Mutating a minibinder against small ribosomal subunit protein bS16

The target is small ribosomal subunit protein bS16 from Flavobacteriales.

Target sequence: MSIKIRLQRKGRKKKAFYTIVVSNSRSPRNGKFLEKIGFYNPNTNPYTISINVDKAVNWLIKGAQPTCTVKSFFLKEGIYYKKYLLSGVKISKSEIEQKLKAWKEKKIILHK

Starting minibinder sequence: SEMVEDVIDIAVDVVEENDVEKQREKSYRIVKSVFGREFSERQIQRIVEIILIRIKEKLEAQQ

All structures and binding outcomes here are computational predictions, and none has been measured experimentally.

1. The first mutant carries V14W in helix 1 of the binder, and it is disfavored by the calculation relative to the starting design. A small branched side chain gives way to the largest aromatic one. Neither sequence can be placed reliably on the target, so there are no contacts to explain the result. The starting design is kept.

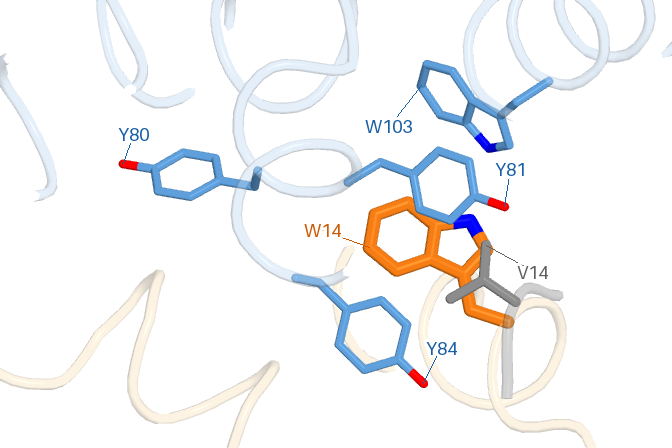
Binder mutation V14W is shown with target Y80, Y81, Y84 and W103, with the old side chain in gray, the new one in orange and target residues in blue. Here and below, any dashes link polar atoms that lie close in one sampled model; a bond that most other predictions lack is treated as absent in the text.

2. R37T, in binder helix 2, is predicted to be neutral. It exchanges a long, positively charged side chain for a short, uncharged one. The binder's position remains uncertain, so this says little about what R37 could contribute to a settled interface. The mutation is set aside.

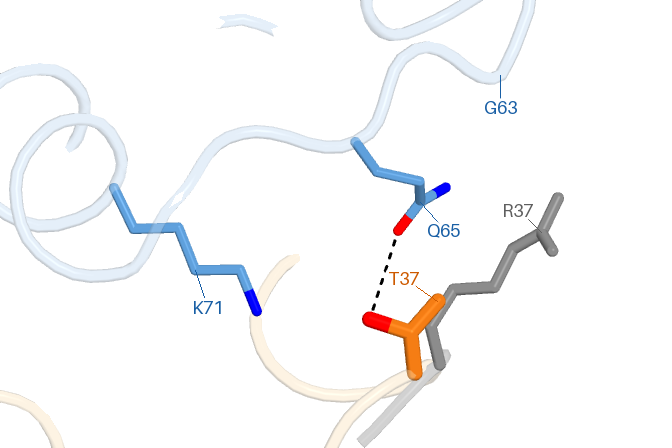
Binder mutation R37T is shown with target G63, Q65 and K71.

3. With F35E in helix 2, computed binding goes down. Putting a charge in place of an aromatic ring might disturb hydrophobic packing, but without a dependable model of either complex that is conjecture. The binder keeps F35.

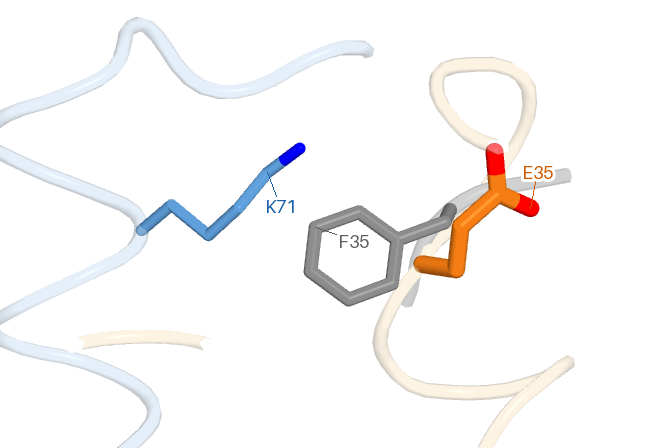
Binder mutation F35E appears with target K71.

4. Pairing I10Y in helix 1 with S33W in helix 2 is predicted to be deleterious. Both mutations add aromatic bulk, yet the binder still finds no definite way to sit on the target. The effect cannot be assigned to either one, and neither is retained.

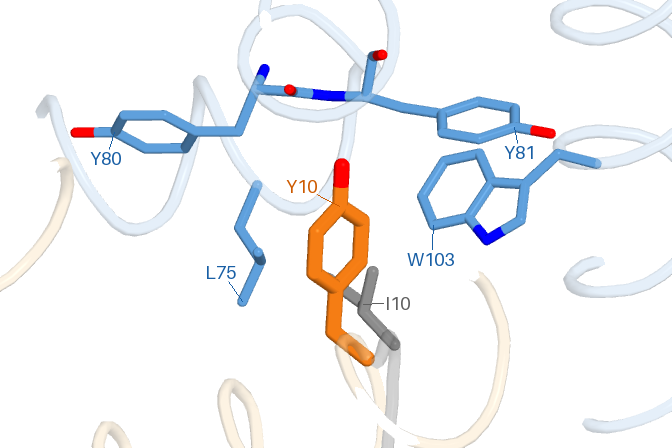
Binder mutation I10Y is drawn with target L75, Y80, Y81 and W103.

5. The next mutant returns to helix 1 with V14Y, and the calculation disfavors it. Tyrosine thus fares like tryptophan, suggesting that a large ring here is no help by itself. The complex is again too uncertain to show why, and the starting sequence remains the best design so far.

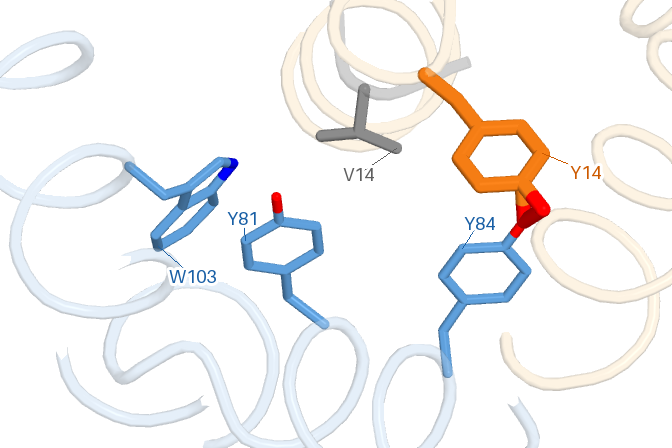
Binder mutation V14Y is shown with target Y81, Y84 and W103.

6. When V7F in helix 1 is combined with K26F in helix 2, computed binding goes down. The pair adds hydrophobic surface and removes a positive charge without establishing a clear binding mode. No trustworthy contacts separate their effects, and both are dropped.

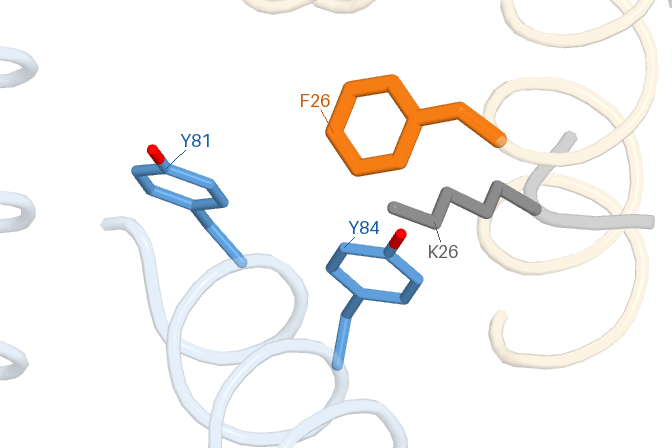
Binder mutation K26F appears with target Y81 and Y84.

7. V7M and V14Y together, both in helix 1, leave computed binding about the same. Since V14Y alone is disfavored, the flexible methionine may offset its cost, although the unresolved placement of the binder offers no mechanism. The starting design stays.

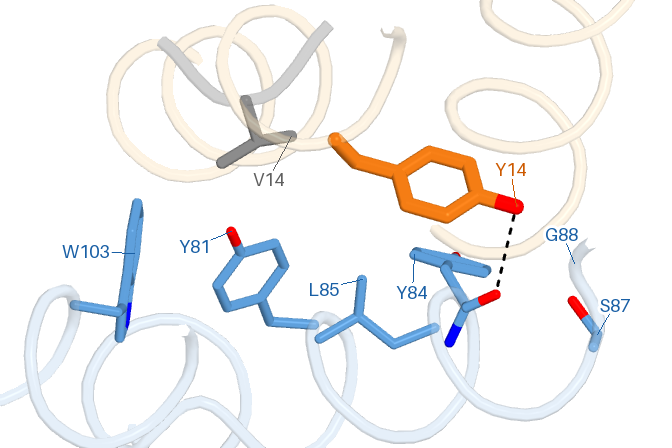
Binder mutation V14Y is drawn with target residues including Y81, Y84, L85 and W103.

8. D19S, in the loop after binder helix 1, is favored by the calculation. The binder now takes a defined position on the target, but S19 itself makes no persistent contact there. The benefit is therefore probably indirect: removing a charge or changing the loop's preferred shape could affect how the helices are presented. This mutant becomes the best design so far.

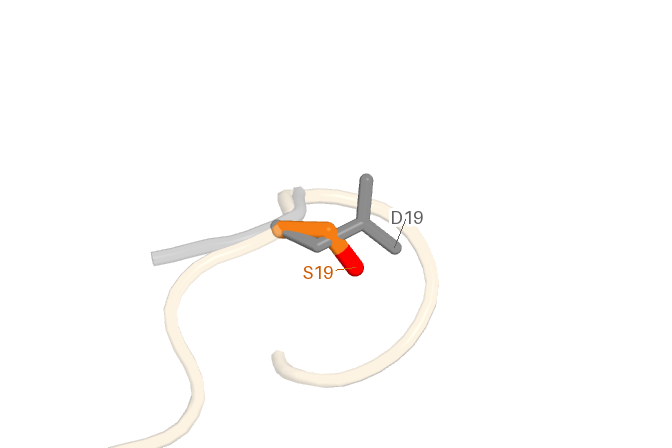
Binder mutation D19S is shown with the old binder laid onto the new pose, and no target residue is near enough to draw.

9. Adding E2D and D6E to helix 1 of the D19S design makes computed binding go down sharply. Beforehand, binder E2 forms a salt bridge with target K76 and both touches and hydrogen bonds to target H111. Binder D6 rests against target L75 and K107, pairing with the lysine's charge. The mutant loses the defined binding mode. Both mutations preserve charge, which suggests that side chain length matters at one or both sites. Neither is kept.

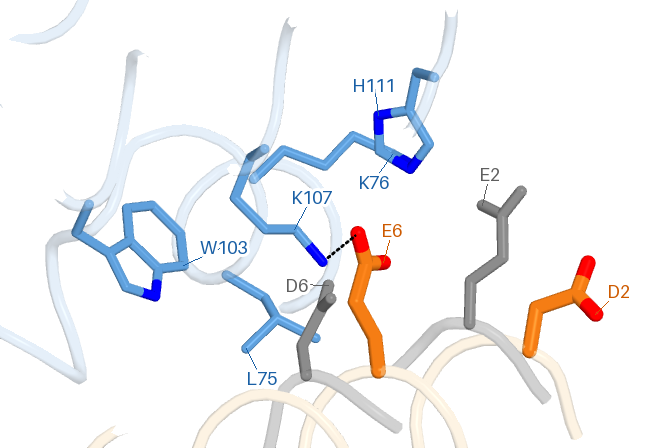
Binder mutations E2D and D6E appear with target L75, K76, W103, K107 and H111.

10. M3L in helix 1 is predicted to be strongly deleterious. Binder M3 lies along a target helix, against C68, K71, S72 and L75, whereas the leucine mutant cannot be positioned with confidence. Leucine is also hydrophobic, but it is shorter and branched, and may be unable to follow this surface as methionine does. M3 stays.

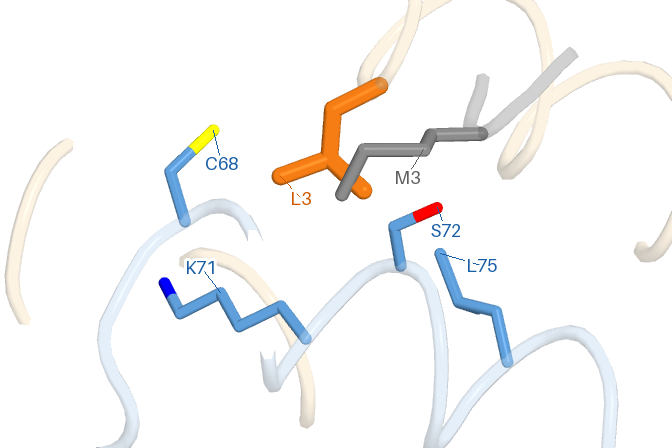
Binder mutation M3L is shown with target C68, K71, S72 and L75.

11. E41D and K56R, both in helix 3, are together predicted to be beneficial. Each preserves its charge, and neither position engages the target consistently before or after. Elsewhere, binder E2 gains packing against target K76, but the contacts do not clearly explain the improvement or reveal which mutation matters. Both join D19S in the best design so far.

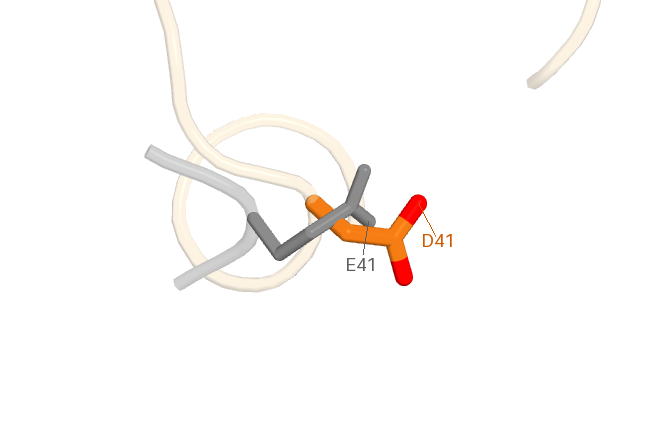
Binder mutation E41D is shown with no target residue close enough to draw.

12. With V14L in helix 1, computed binding goes down. Binder V14 touches target Y81, and leucine extends that contact to target Y84 and L85. However, binder E2 and D6 lose packing against target K76 and K107 respectively. Binder D13 also switches its salt bridge from target K99 to K106, while binder S33 gains contacts with target K83 and Y84. The larger side chain may gain local packing at the expense of the overall fit, so V14 is retained.

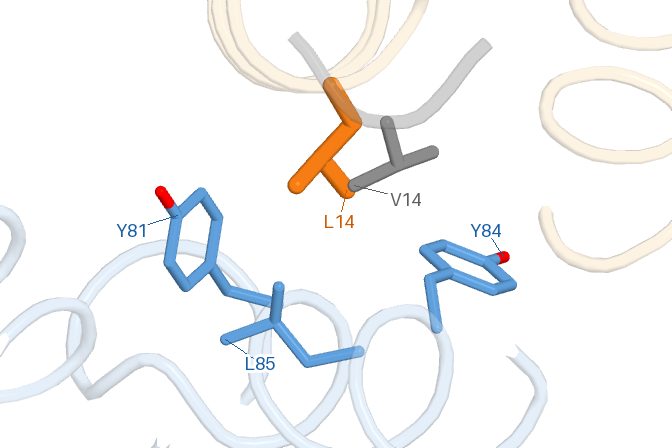
Binder mutation V14L is drawn with target Y81, Y84 and L85.

13. The helix 1 mutation D6T is predicted to be neutral. In the best design so far, binder D6 lies against target L75, W103 and K107 and forms salt bridges with target K76 and K107. Threonine gives up those bridges but still touches L75 and W103 and hydrogen bonds to K107. The bridges from binder E2 to target K76 and binder D13 to target K99 also disappear. A compact polar side chain seems sufficient here even without a charge. D6 is kept.

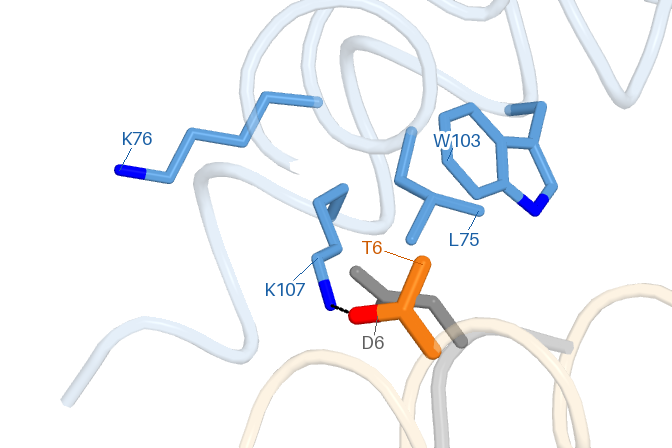
Binder mutation D6T appears with target L75, K76, W103 and K107.

14. I30Q in helix 2 is disfavored by the calculation. Either residue packs against target Y84 and makes a backbone hydrogen bond with it. In helix 1, binder I10 and V14 gain contacts, while binder E2, D6 and D9 lose packing with target K76, K107 and W103 respectively. Polar glutamine is plausibly a poorer partner for the tyrosine ring, and the losses elsewhere may add to the cost. I30 stays.

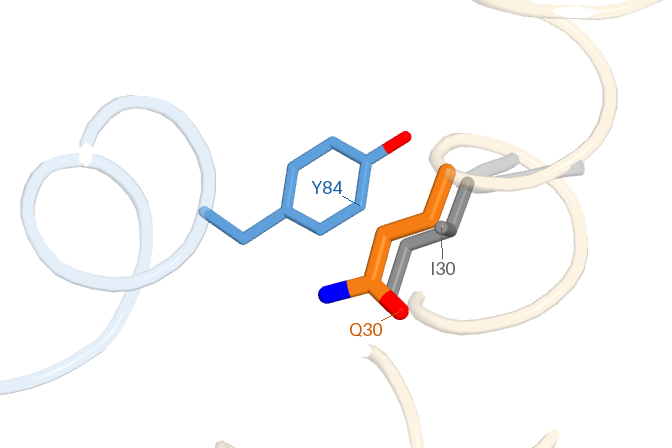
Binder mutation I30Q is shown with target Y84.

15. D6E is now made alone in helix 1, and computed binding goes down steeply. Where binder D6 fits among target L75, K76, W103 and K107, glutamate leaves the whole complex poorly defined. This mutation could by itself account for the result of mutant 9. Since threonine is tolerated, the likely problem is the extra length, which keeping the negative charge does not make up for. The mutation is discarded.

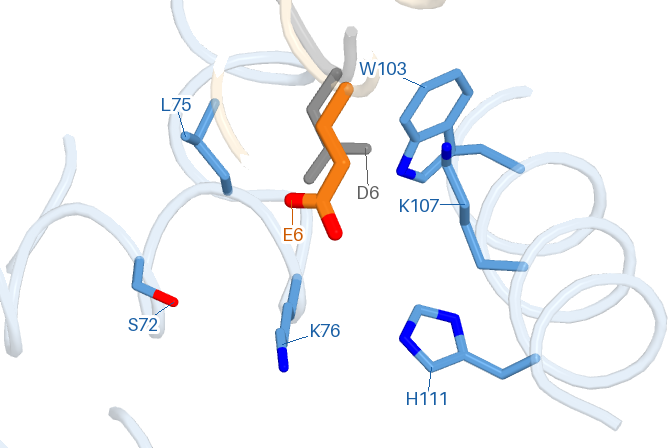
Binder mutation D6E is drawn with target residues including L75, K76, W103 and K107.

16. S33M in helix 2 leaves computed binding essentially unchanged. Binder S33 hydrogen bonds to target Y84, while methionine instead packs against target Y80, K83 and Y84. The binder shifts: its I10 reaches target L75 and its D13 engages target W103 and K106, but its E2 leaves target K76 and its D6 leaves L75. Gains and losses appear to cancel, and the mutation is not carried forward.

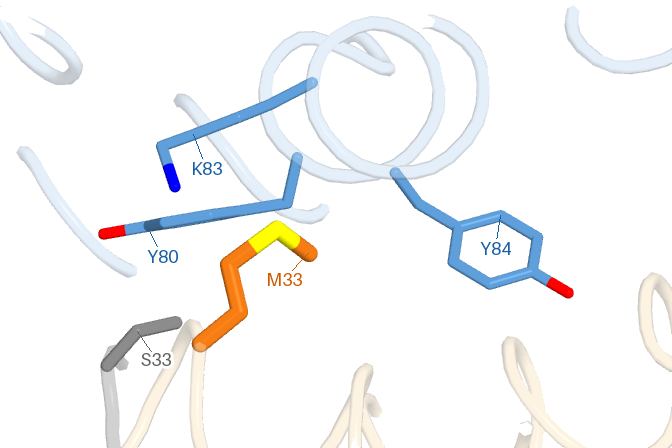
Binder mutation S33M appears with target Y80, K83 and Y84.

17. Combining E2Y in helix 1 with S33K in helix 2 is predicted to be strongly deleterious. The mutant has no reliable placement on the target. Tyrosine cannot reproduce the salt bridge from binder E2 to target K76. Lysine replaces the serine that hydrogen bonds to target Y84 and would bring a positive charge near target K83. Either could be responsible, and both are dropped.

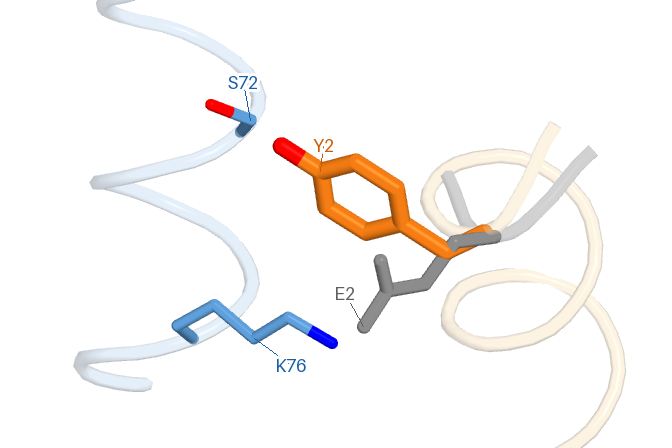
Binder mutation E2Y is shown with target S72 and K76, with the mutant laid onto the earlier design's pose.

18. With S33D in helix 2, computed binding goes up by a large margin. Aspartate keeps the hydrogen bond to target Y84, adds packing against that residue and forms a salt bridge with target K83. Binder V14 also gains contact with target L85. Unlike methionine, the short acidic side chain can engage both the lysine's charge and the tyrosine's hydrogen bonding, which probably explains the gain. S33D enters the best design so far.

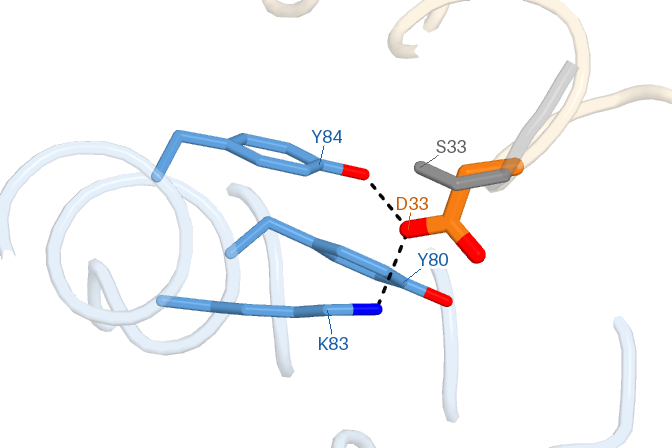
Binder mutation S33D is drawn with target Y80, K83 and Y84.

19. K26Q and D33W, both in helix 2, are strongly disfavored by the calculation as a pair. Binder position 26 has no lasting target contact with either side chain. Tryptophan at 33 leans on target K83 but loses the salt bridge and the interactions with target Y84. Binder V14 and V34 also lose packing with target L85 and Y84 respectively, although binder I10 gains target Y80. The contacts point to D33W as the likelier cause, but it is not tested alone. Neither mutation is kept.

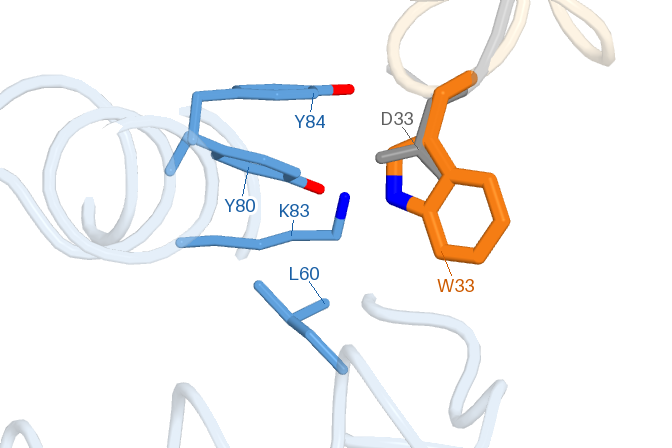
Binder mutation D33W appears with target L60, Y80, K83 and Y84.

The best design overall is mutant 18, which carries D19S, S33D, E41D and K56R. Its computed binding is far better than that of the starting design, and its interface is modeled with confidence.

Final minibinder sequence: SEMVEDVIDIAVDVVEENSVEKQREKSYRIVKDVFGREFSDRQIQRIVEIILIRIREKLEAQQ

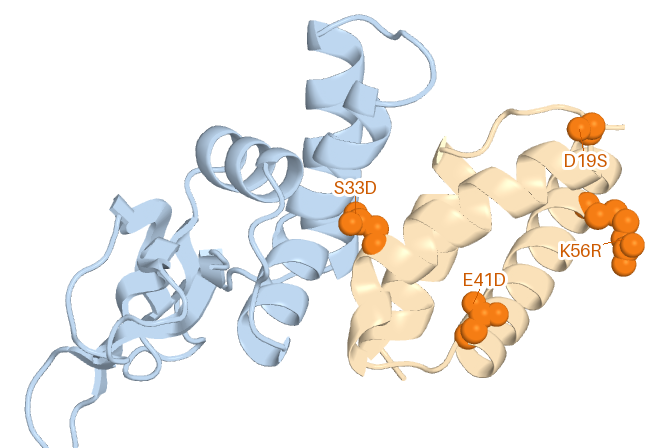
The whole final complex is shown with the target in pale blue, the binder in pale orange and the side chains changed by D19S, S33D, E41D and K56R as orange spheres.

Against this target, the predictions favor closely fitted hydrophobic side chains bordered by acidic ones, presented on helices 1 and 2. Binder M3 and V7 cover target L75, binder I10 meets target Y81 and W103, and binder V14, I30 and V34 gather around target Y84. Flexible methionine is preferred over leucine at position 3, small valine over larger residues at 14, and nonpolar isoleucine over glutamine at 30.

The acidic side chains answer the target's lysines. Binder E2 and D6 pair with target K76, binder D6 and D9 with target K107, and D9 also with target K106. Binder D13, D33 and E38 pair with target K99, K83 and K71 respectively, while binder R37 hydrogen bonds to target Q65. Position 6 appears to need a short side chain, either aspartate or threonine, and position 33 does best with aspartate. Many of the other pairings are seen in the model without being tested singly. Away from the interface, the calculation favors binder S19 and the combination of D41 with R56.

The predictions argue against lengthening binder position 6, branching position 3, enlarging position 14 or giving up the acid at position 33. Here, neither added bulk nor a seemingly conservative exchange can be assumed to preserve computed binding.